# Mutations in a nanobody modelled against a bacterial zinc-binding CMP/dCMP deaminase

Target sequence: MDNIIFMLAALAQSRKALPECLPNPPVGCVNVDVQEIVAQGYTQVPGKHHAEADALKRIQGKGFNFLKMYVTLEPCSFHGRTPACALAIAEDCRIHEIYVSILDPDPRNNGQGLDILRKAGKTVYVGLCANEVNTFLNQYLLR

Starting nanobody, numbered sequentially rather than by an antibody scheme: QVQLQESGGGLVQAGGSLRLSCAASGNTFGILNMGWYRQAPGKEREFVAAILRGDRTFYADSVKGRFTISRDNAKNTVYLQMNSLKPEDTAVYYCASGYDDYWGQGTQVTVSS

This is the structural model for those sequences.
Amino acid sequence: MDNIIFMLAALAQSRKALPECLPNPPVGCVNVDVQEIVAQGYTQVPGKHHAEADALKRIQGKGFNFLKMYVTLEPCSFHGRTPACALAIAEDCRIHEIYVSILDPDPRNNGQGLDILRKAGKTVYVGLCANEVNTFLNQYLLR
Amino acid sequence: QVQLQESGGGLVQAGGSLRLSCAASGNTFGILNMGWYRQAPGKEREFVAAILRGDRTFYADSVKGRFTISRDNAKNTVYLQMNSLKPEDTAVYYCASGYDDYWGQGTQVTVSS
Repeated sequence: MDNIIFMLAALAQSRKALPECLPNPPVGCVNVDVQEIVAQGYTQVPGKHHAEADALKRIQGKGFNFLKMYVTLEPCSFHGRTPACALAIAEDCRIHEIYVSILDPDPRNNGQGLDILRKAGKTVYVGLCANEVNTFLNQYLLR
Repeated sequence: QVQLQESGGGLVQAGGSLRLSCAASGNTFGILNMGWYRQAPGKEREFVAAILRGDRTFYADSVKGRFTISRDNAKNTVYLQMNSLKPEDTAVYYCASGYDDYWGQGTQVTVSS
């Protein structure tokens, strides 16, 4: 029940990304400590932070024992001008559980972000609020 | 990895047309999701248009009906057809890749009254 509320909060963040995130998909992310959202992020303009990195930046230097991350789209696994978000999450010792709504159909990602997180010992759940997230996100992902 | 080069800018009278090109080289997987942005002197960079996988297109309100984004996958090139140009369209136009967040160097468009 609380997981649904937090994923819908991530979805609300993703709406703020438009139109400046394009051509990148509008993604939202929240970090939760116990039952409190402690950071929120959304996809910035190309070349700046993706949603996950934006949310992590907002808690830079803060200590947490066990964060849950809720993100509307699978964290990216590949490098461009910005570091891969899956690697940044994997390296963050504060984040233990990641809830992902939609698998990224991008052939360069397509599950590889999840693989990075799981290999790093993170617990990853996929599919939370998929219908609600897809209603918004689908037009920016699929053809 | 991908390199983007804009071309087609120039000086044009108000009401005129220009066609910008963004040629991609290197790892051309990045042209699947491409965008155009522009930056006028003293203003922030602003979104103009995007073309995504499946040829879905999106436009800023200020250019809808006047600008058309398209691509030619055989040439690894994305185009911005700009019609009915106005002085407020004067800016440096940049293309951006959606996969790797690369930007081109920009091409100047100047619309005189």

All structures and binding effects described here are computed estimates that await experimental confirmation.

## S97Y and D101H

The binder bearing S97Y and D101H, both in CDR3, is predicted to hold the target less well than the incumbent, here the starting nanobody. Binder Asp101 hydrogen-bonds to target Asn24, His50 and Thr82 and rests against Pro46 and Gly47, whereas histidine only grazes His50 and Arg81. Tyr97, like the serine it replaces, merely brushes target Pro23. Loss of the aspartate's polar network is the likelier cause, although the mutations are not separated.

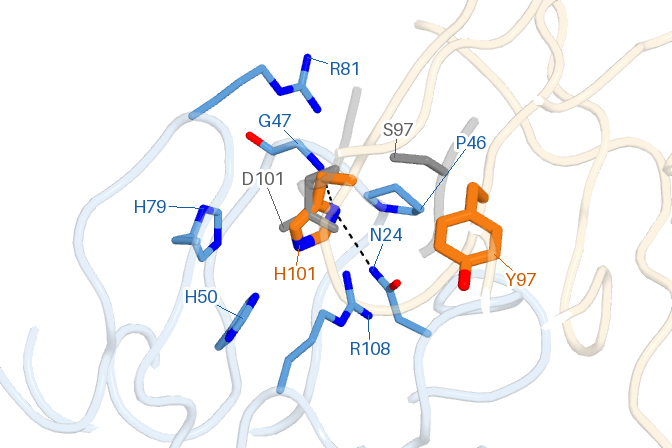
D101H and S97Y near target Asn24, His50 and Arg81, with old side chains in gray, new ones in orange and target residues in blue. Here and below, any dashes link polar atoms that lie close in one sampled model; the text goes by what most predictions agree on, which may be fewer bonds.

## R53K

Following R53K in CDR2, the modelled complex is about equally stable, and arginine is retained. Binder Arg53 lies against target Arg143. Lysine keeps that contact, reaches Leu142 and hydrogen-bonds to the Arg143 backbone. Either long, basic side chain appears to serve at the target's C-terminus.

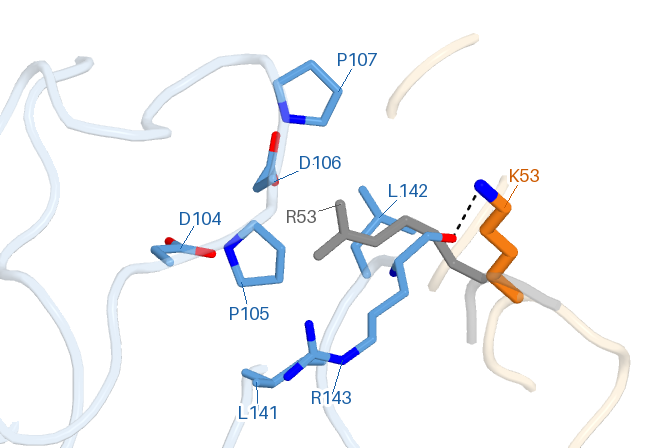
R53K beside target Leu141, Leu142 and Arg143.

## R56H and Y99S

Predicted affinity is essentially unaltered by R56H in CDR2 with Y99S in CDR3, so the incumbent stands. Histidine gives up the contact and backbone hydrogen bond that binder Arg56 makes with target Gln139. Ser99 leaves the tyrosine's partners, target Asp106 and Arg108, but touches Phe78 and bonds through its own backbone to Asn24. Gains and losses may cancel, and neither original side chain seems indispensable.

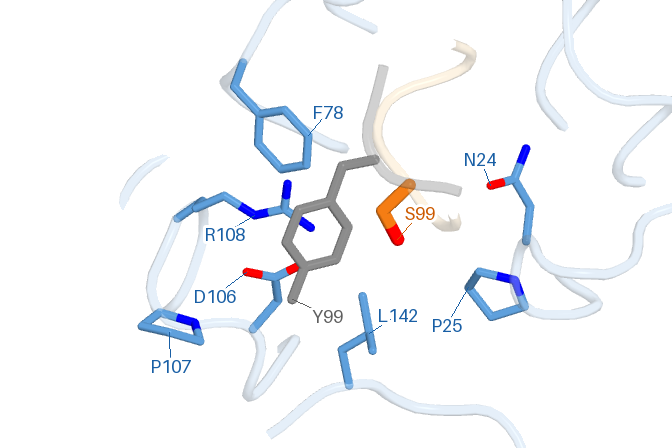
Y99S among target Asn24, Phe78, Asp106 and Arg108.

## G35N and D100V

With G35N in CDR1 and D100V in CDR3, predicted binding falls steeply, and the pair is discarded. The mutant cannot be placed reliably on the target, so its contacts are unknown. In the incumbent, binder Asp100 forms a salt bridge with target Arg108, touches Gly80 and shares a main-chain hydrogen bond with Arg81, while binder Gly35 skims target Pro23. Valine cannot supply the charge and asparagine may crowd the glycine's site, so either could be responsible.

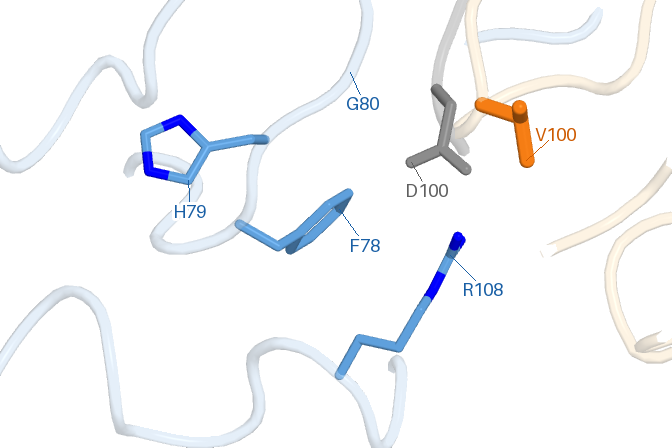
D100V with target Phe78, His79, Gly80 and Arg108.

## F29Y

According to the model, F29Y in CDR1 likely has little effect on binding, and phenylalanine stays. Binder Phe29 leans on target Pro107 and Arg108, whereas tyrosine contacts only Arg108. The added hydroxyl finds no hydrogen-bond partner on the target, which may explain why it brings no benefit.

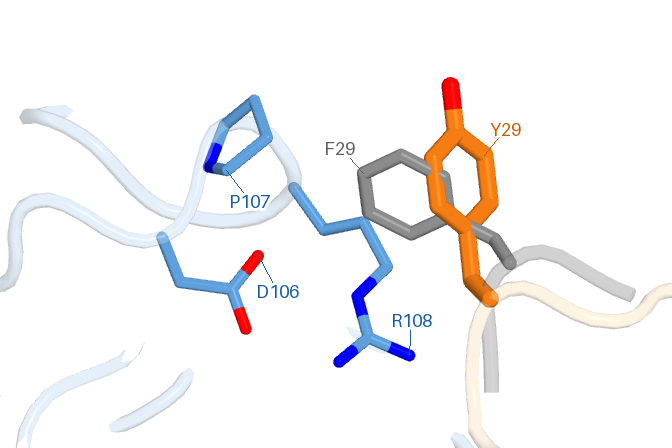
F29Y beside target Asp106, Pro107 and Arg108.

## D100E

When D100E is tried in CDR3, modelled binding holds steady, and the incumbent is unchanged. Glutamate preserves the salt bridge with target Arg108 but loses the aspartate's contacts with Gly80 and Arg81. Considered alongside the valine mutant, this suggests that charge matters more than exact length at binder position 100.

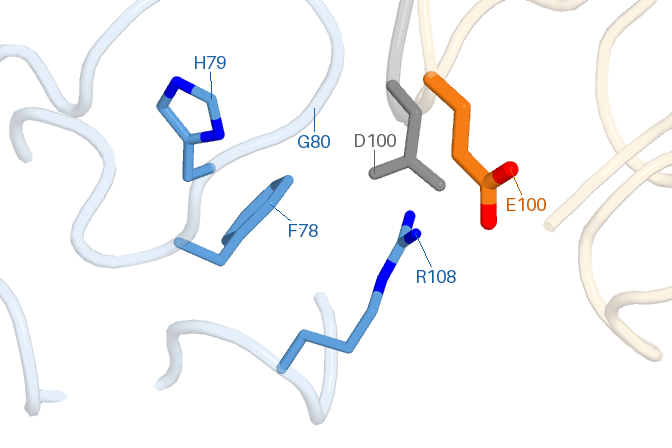
D100E near target Gly80 and Arg108.

## Y99L and D101N

The binder carrying Y99L and D101N in CDR3 is expected to grip the target less well than the incumbent, and is set aside. Leu99 keeps contact with target Asp106 but not Arg108. Asn101 reproduces the hydrogen bonds to target Asn24, His50 and Thr82, yet no longer sits against Pro46 and Gly47. Since even serine is tolerated at position 99 in another pairing, the aspartate's charge or close fit may be what is missed, though leucine could contribute.

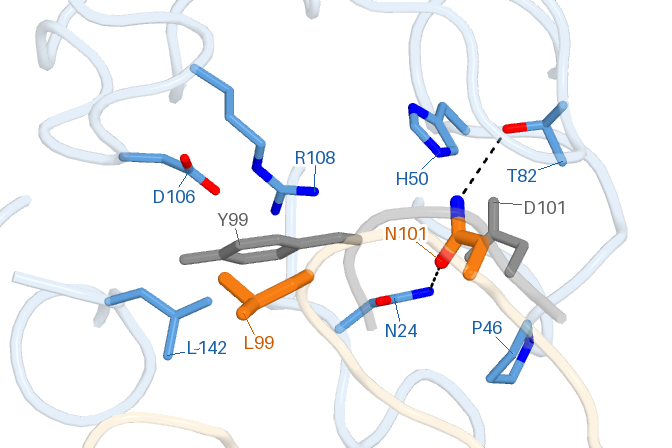
Y99L and D101N with target Asn24, His50, Thr82, Asp106 and Arg108.

## M34E and D101S

After M34E in CDR1 and D101S in CDR3, the computed complex is less stable, and neither mutation is kept. No dependable binding arrangement emerges for this mutant. Serine is probably too short to span the aspartate's partners, target Asn24, His50 and Thr82. Binder Met34 hardly meets target Pro23, but this position usually faces a nanobody's core, where a charge could disturb the fold.

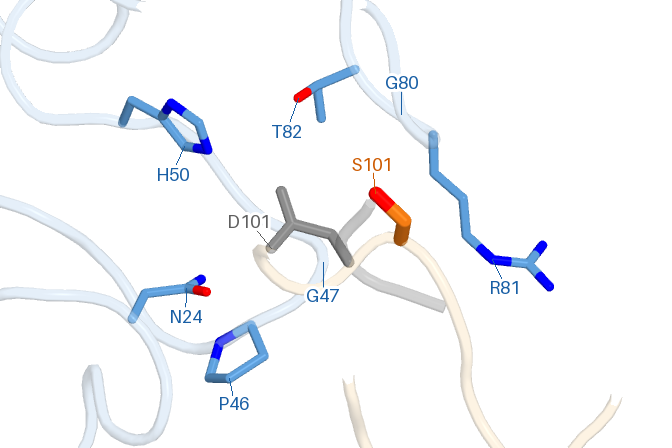
D101S with target Asn24, His50 and Thr82.

## F58L and Y102E

Predicted affinity is compromised by F58L in CDR2 with Y102E in CDR3, leaving the incumbent in place. Binder Phe58 spans target Leu22 and Tyr140, whereas leucine reaches only Leu22. Binder Tyr102 lies against target Arg81, but glutamate scarcely touches it and forms no salt bridge despite the opposite charge. Each mutation removes a broad aromatic face, and both may share in the loss.

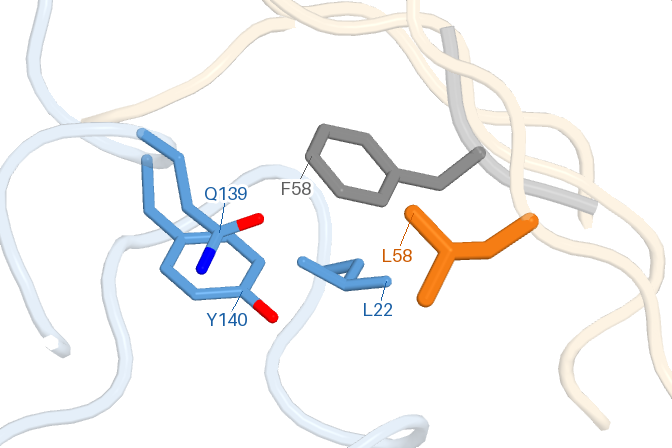
F58L beside target Leu22, Gln139 and Tyr140.

## R56Y and F58Y

For R56Y and F58Y, both in CDR2, predicted binding stays roughly level, and the pair is not adopted. Tyr56 abandons the arginine's hold on target Gln139 and finds no lasting replacement. Tyr58 retains the ring contacts with target Leu22 and Tyr140 and adds a hydrogen bond to Gln139, which may offset that loss.

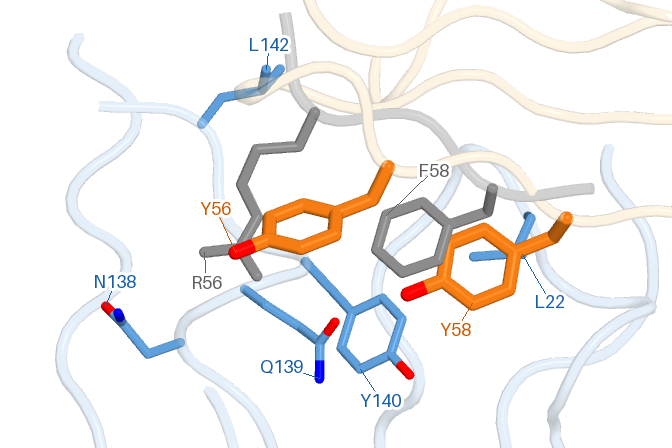
F58Y and R56Y near target Leu22, Gln139 and Tyr140.

## F58Y and Y99R

The model indicates that F58Y in CDR2 with Y99R in CDR3 likely enhances binding, and this mutant becomes the incumbent. Tyr58 again adds a hydrogen bond to target Gln139, now with binder Arg56 still present. Where Tyr99 only rested on target Asp106 and Arg108, arginine forms salt bridges with Asp104 and Asp106, lies along Pro25 and Phe78, and bonds through its backbone to Asn24. Charge complementarity is a plausible source of the gain, but neither mutation is tested alone.

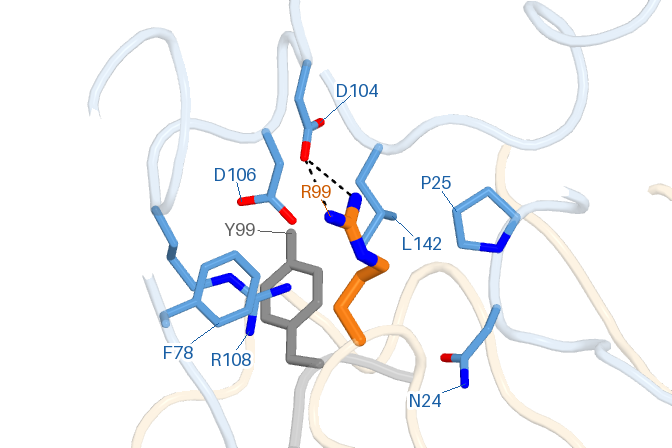
Y99R among target Asn24, Pro25, Phe78, Asp104 and Asp106.

## L52V

On introducing L52V in CDR2, modelled binding drops sharply, so leucine is retained. Binder Leu52 bridges target Pro23 and Tyr140, while the shorter valine contacts Leu22 instead. Binder framework residues Tyr37 and Phe47 lose their packing against that same Leu22, and binder Tyr58 switches its hydrogen bond from target Gln139 to Tyr140. A shorter, β-branched side chain thus appears to unsettle the surrounding hydrophobic cluster.

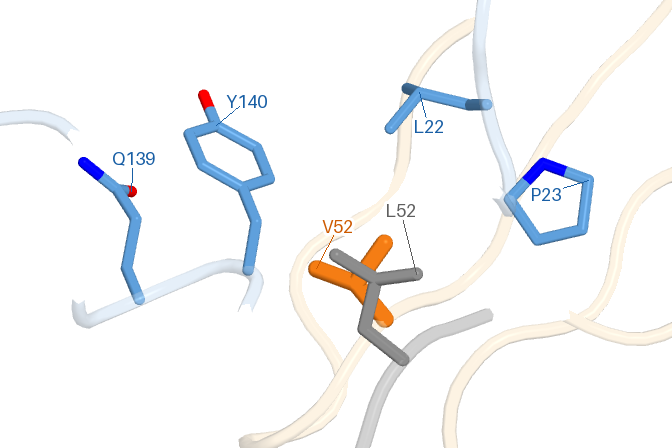
L52V with target Leu22, Pro23 and Tyr140.

## S97Q and D101Y

The binder with S97Q and D101Y in CDR3 is predicted to adhere far less well than the incumbent, which remains. Tyr101 lies against target Asn24 and His50 and hydrogen-bonds to the latter, but forfeits the aspartate's bond to Thr82. Gln97, like serine, stays at the margin of target Pro23. Binder Phe29 and Leu32 also part from target Leu142. A bulky ring in a site suited to a small acid may shift the binder, although glutamine cannot be ruled out.

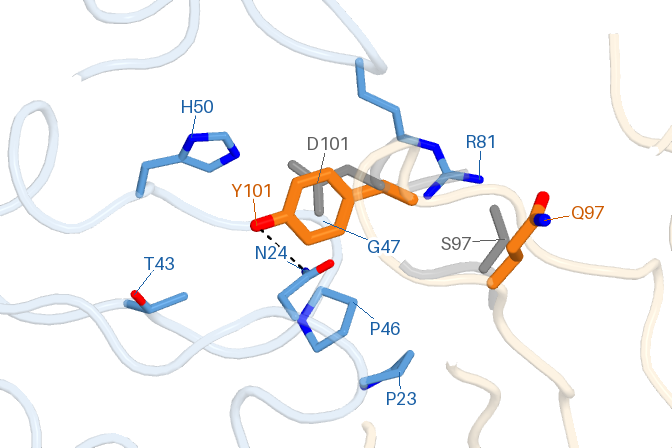
D101Y and S97Q near target Pro23, Asn24 and His50.

## G54I and G98A

Following G54I in CDR2 and G98A in CDR3, the modelled complex is more stable, and both mutations enter the incumbent. Binder Gly54 has no persistent partner, whereas isoleucine settles against target Gln139. Ala98 turns the glycine's glancing approaches into firm contact with target Pro23 and Leu142 and a main-chain hydrogen bond to Arg108. Binder Asn33 and Ala96 also close on target Pro23 as Leu52 leaves it. Replacing glycines may both fill gaps and stiffen the loops, though the share of each mutation is unknown.

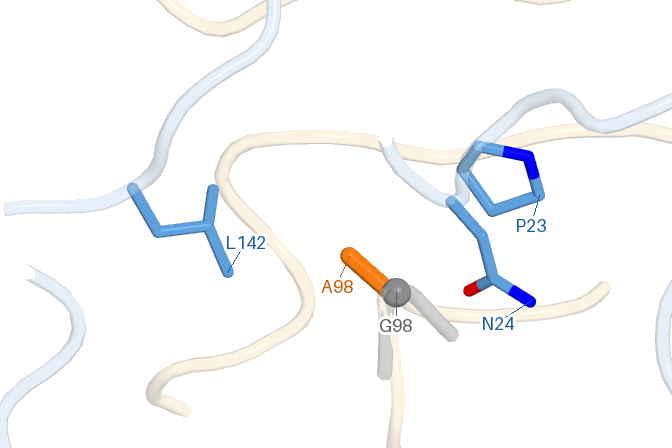
G98A beside target Pro23, Asn24 and Leu142.

## R99W

Predicted affinity is improved by R99W in CDR3, which is carried forward. Tryptophan surrenders the salt bridges with target Asp104 and Asp106 but keeps the backbone hydrogen bond to Asn24. Its indole extends the arginine's contacts with target Pro25 and Phe78 to Asn24, Val27, Thr43 and His50. Nearby, binder Asp101 gains a hydrogen bond to target His50 while losing main-chain partners at Arg81 and Thr82. Because this is a single mutation, the gain belongs to tryptophan, and filling this pocket appears to be worth more than pairing charges.

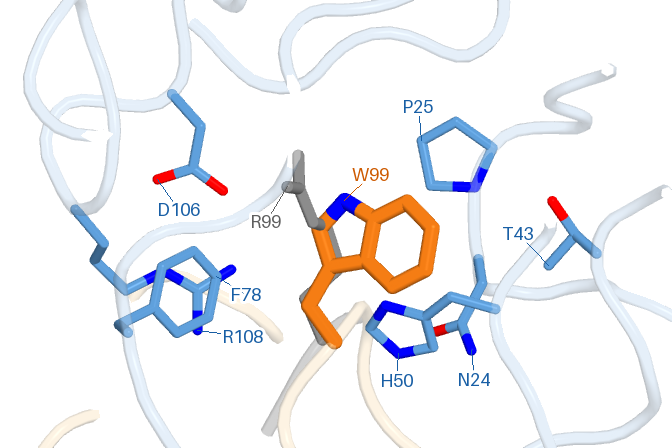
R99W among target Asn24, Pro25, Thr43, His50 and Phe78.

## R56K and Y58W

With R56K and Y58W in CDR2, computed binding barely moves, and the incumbent is kept. Lysine maintains a hydrogen bond to target Gln139 but lacks the arginine's packing. Trp58 covers target Leu18 and Pro19 as well as Leu22 and Tyr140, while giving up the hydrogen bond that Tyr58 by now makes to Tyr140. The wider nonpolar contact may simply balance these losses.

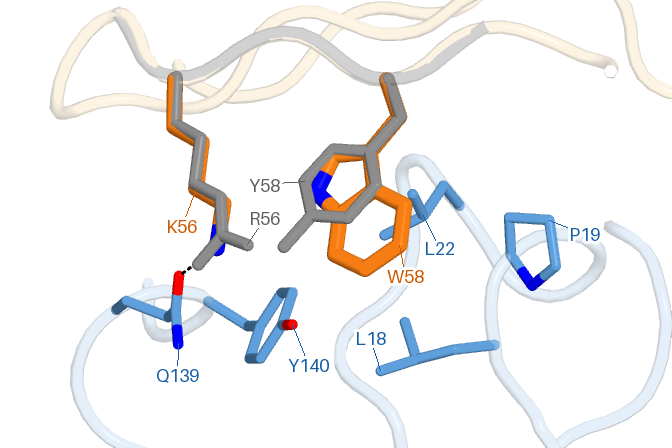
Y58W and R56K with target Leu18, Pro19, Leu22, Gln139 and Tyr140.

## G30R and A96E

In the model, G30R in CDR1 with A96E in CDR3 likely diminishes binding severely, and both are rejected. Binder Gly30 skirts target Arg108 and Leu142, but arginine finds no stable partner and may be repelled by Arg108. Glu96 touches target Pro23 as alanine does, placing a charge against a nonpolar ring. Binder Phe29 also loses target Asp106, Leu142 and Arg143, suggesting that one or both mutations displace CDR1.

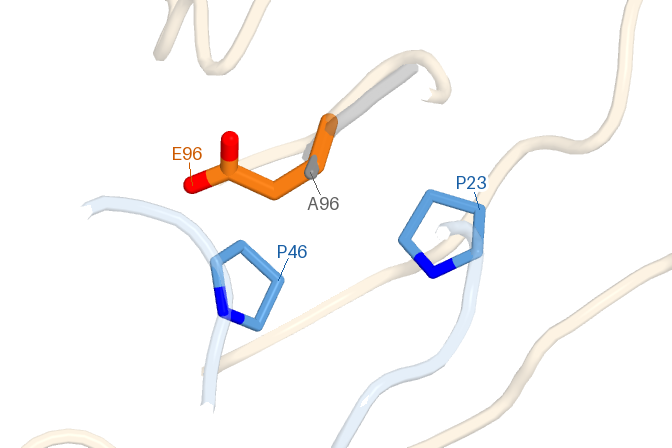
A96E near target Pro23 and Pro46.

## G30L and N33Y

When G30L and N33Y are tried in CDR1, predicted binding declines steeply, and the incumbent stands. Leu30 gains firmer contact with target Arg108 than glycine has. Binder Asn33 hydrogen-bonds to the backbone of target Pro23 and Tyr140, whereas tyrosine bonds to that of Leu141 and Arg143, keeping contact with Leu142 but leaving Pro23. Binder Phe29 loses target Asp106, and binder Arg53 its bond to target Leu141. The compact asparagine may fit better, or the loop may need the flexibility of Gly30.

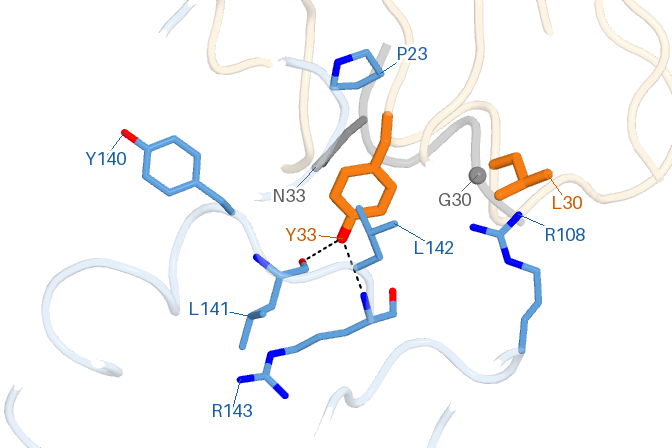
N33Y and G30L with target Pro23, Arg108, Tyr140, Leu142 and Arg143.

## What the target asks of a binder

The best design carries G54I, F58Y, G98A and Y99W. It is predicted to bind far better than the starting nanobody, with a confidently modelled interface.

Final sequence: QVQLQESGGGLVQAGGSLRLSCAASGNTFGILNMGWYRQAPGKEREFVAAILRIDRTYYADSVKGRFTISRDNAKNTVYLQMNSLKPEDTAVYYCASAWDDYWGQGTQVTVSS

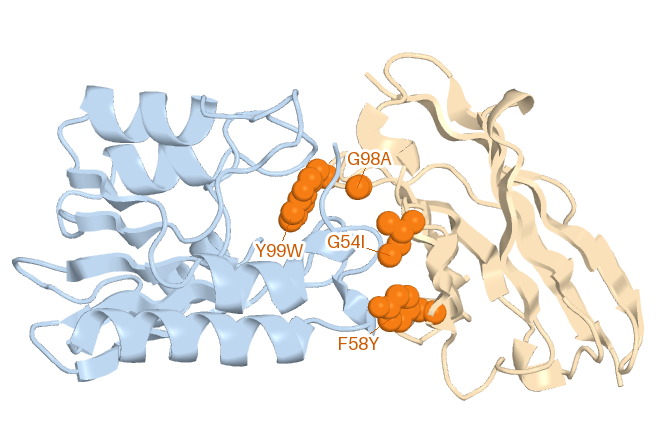
The final complex, with the target in pale blue, the binder in pale orange and side chains that differ from the start as orange spheres.

In CDR3, the predictions favor tryptophan at position 99, filling the pocket lined by target Asn24, Pro25, Val27, Thr43, His50 and Phe78. They also favor an acid at position 100, facing target Arg108, and aspartate at 101, bonding to target His50 and Thr82. Every mutant replacing Asp101 fares worse, although each carries a second mutation.

Around target Leu22 and Tyr140, the predictions favor leucine at binder position 52 and an aromatic ring at 58, supported by framework Tyr37 and Phe47. Binder Ile54 and Ala98, beneficial as a pair, add nonpolar contact with target Gln139 and Leu142, respectively. Binder positions 29, 53 and 56 tolerate the substitutions tried.

The clearest change to avoid in the binder is shortening Leu52 to valine. Evidence from paired mutations also argues against removing the acids at 100 and 101, replacing the aromatics at 58 and 102 with non-aromatic residues, or introducing bulk or charge at Gly30, Asn33, Met34, Gly35, Ala96 and Ser97, most of which lie close to target Pro23.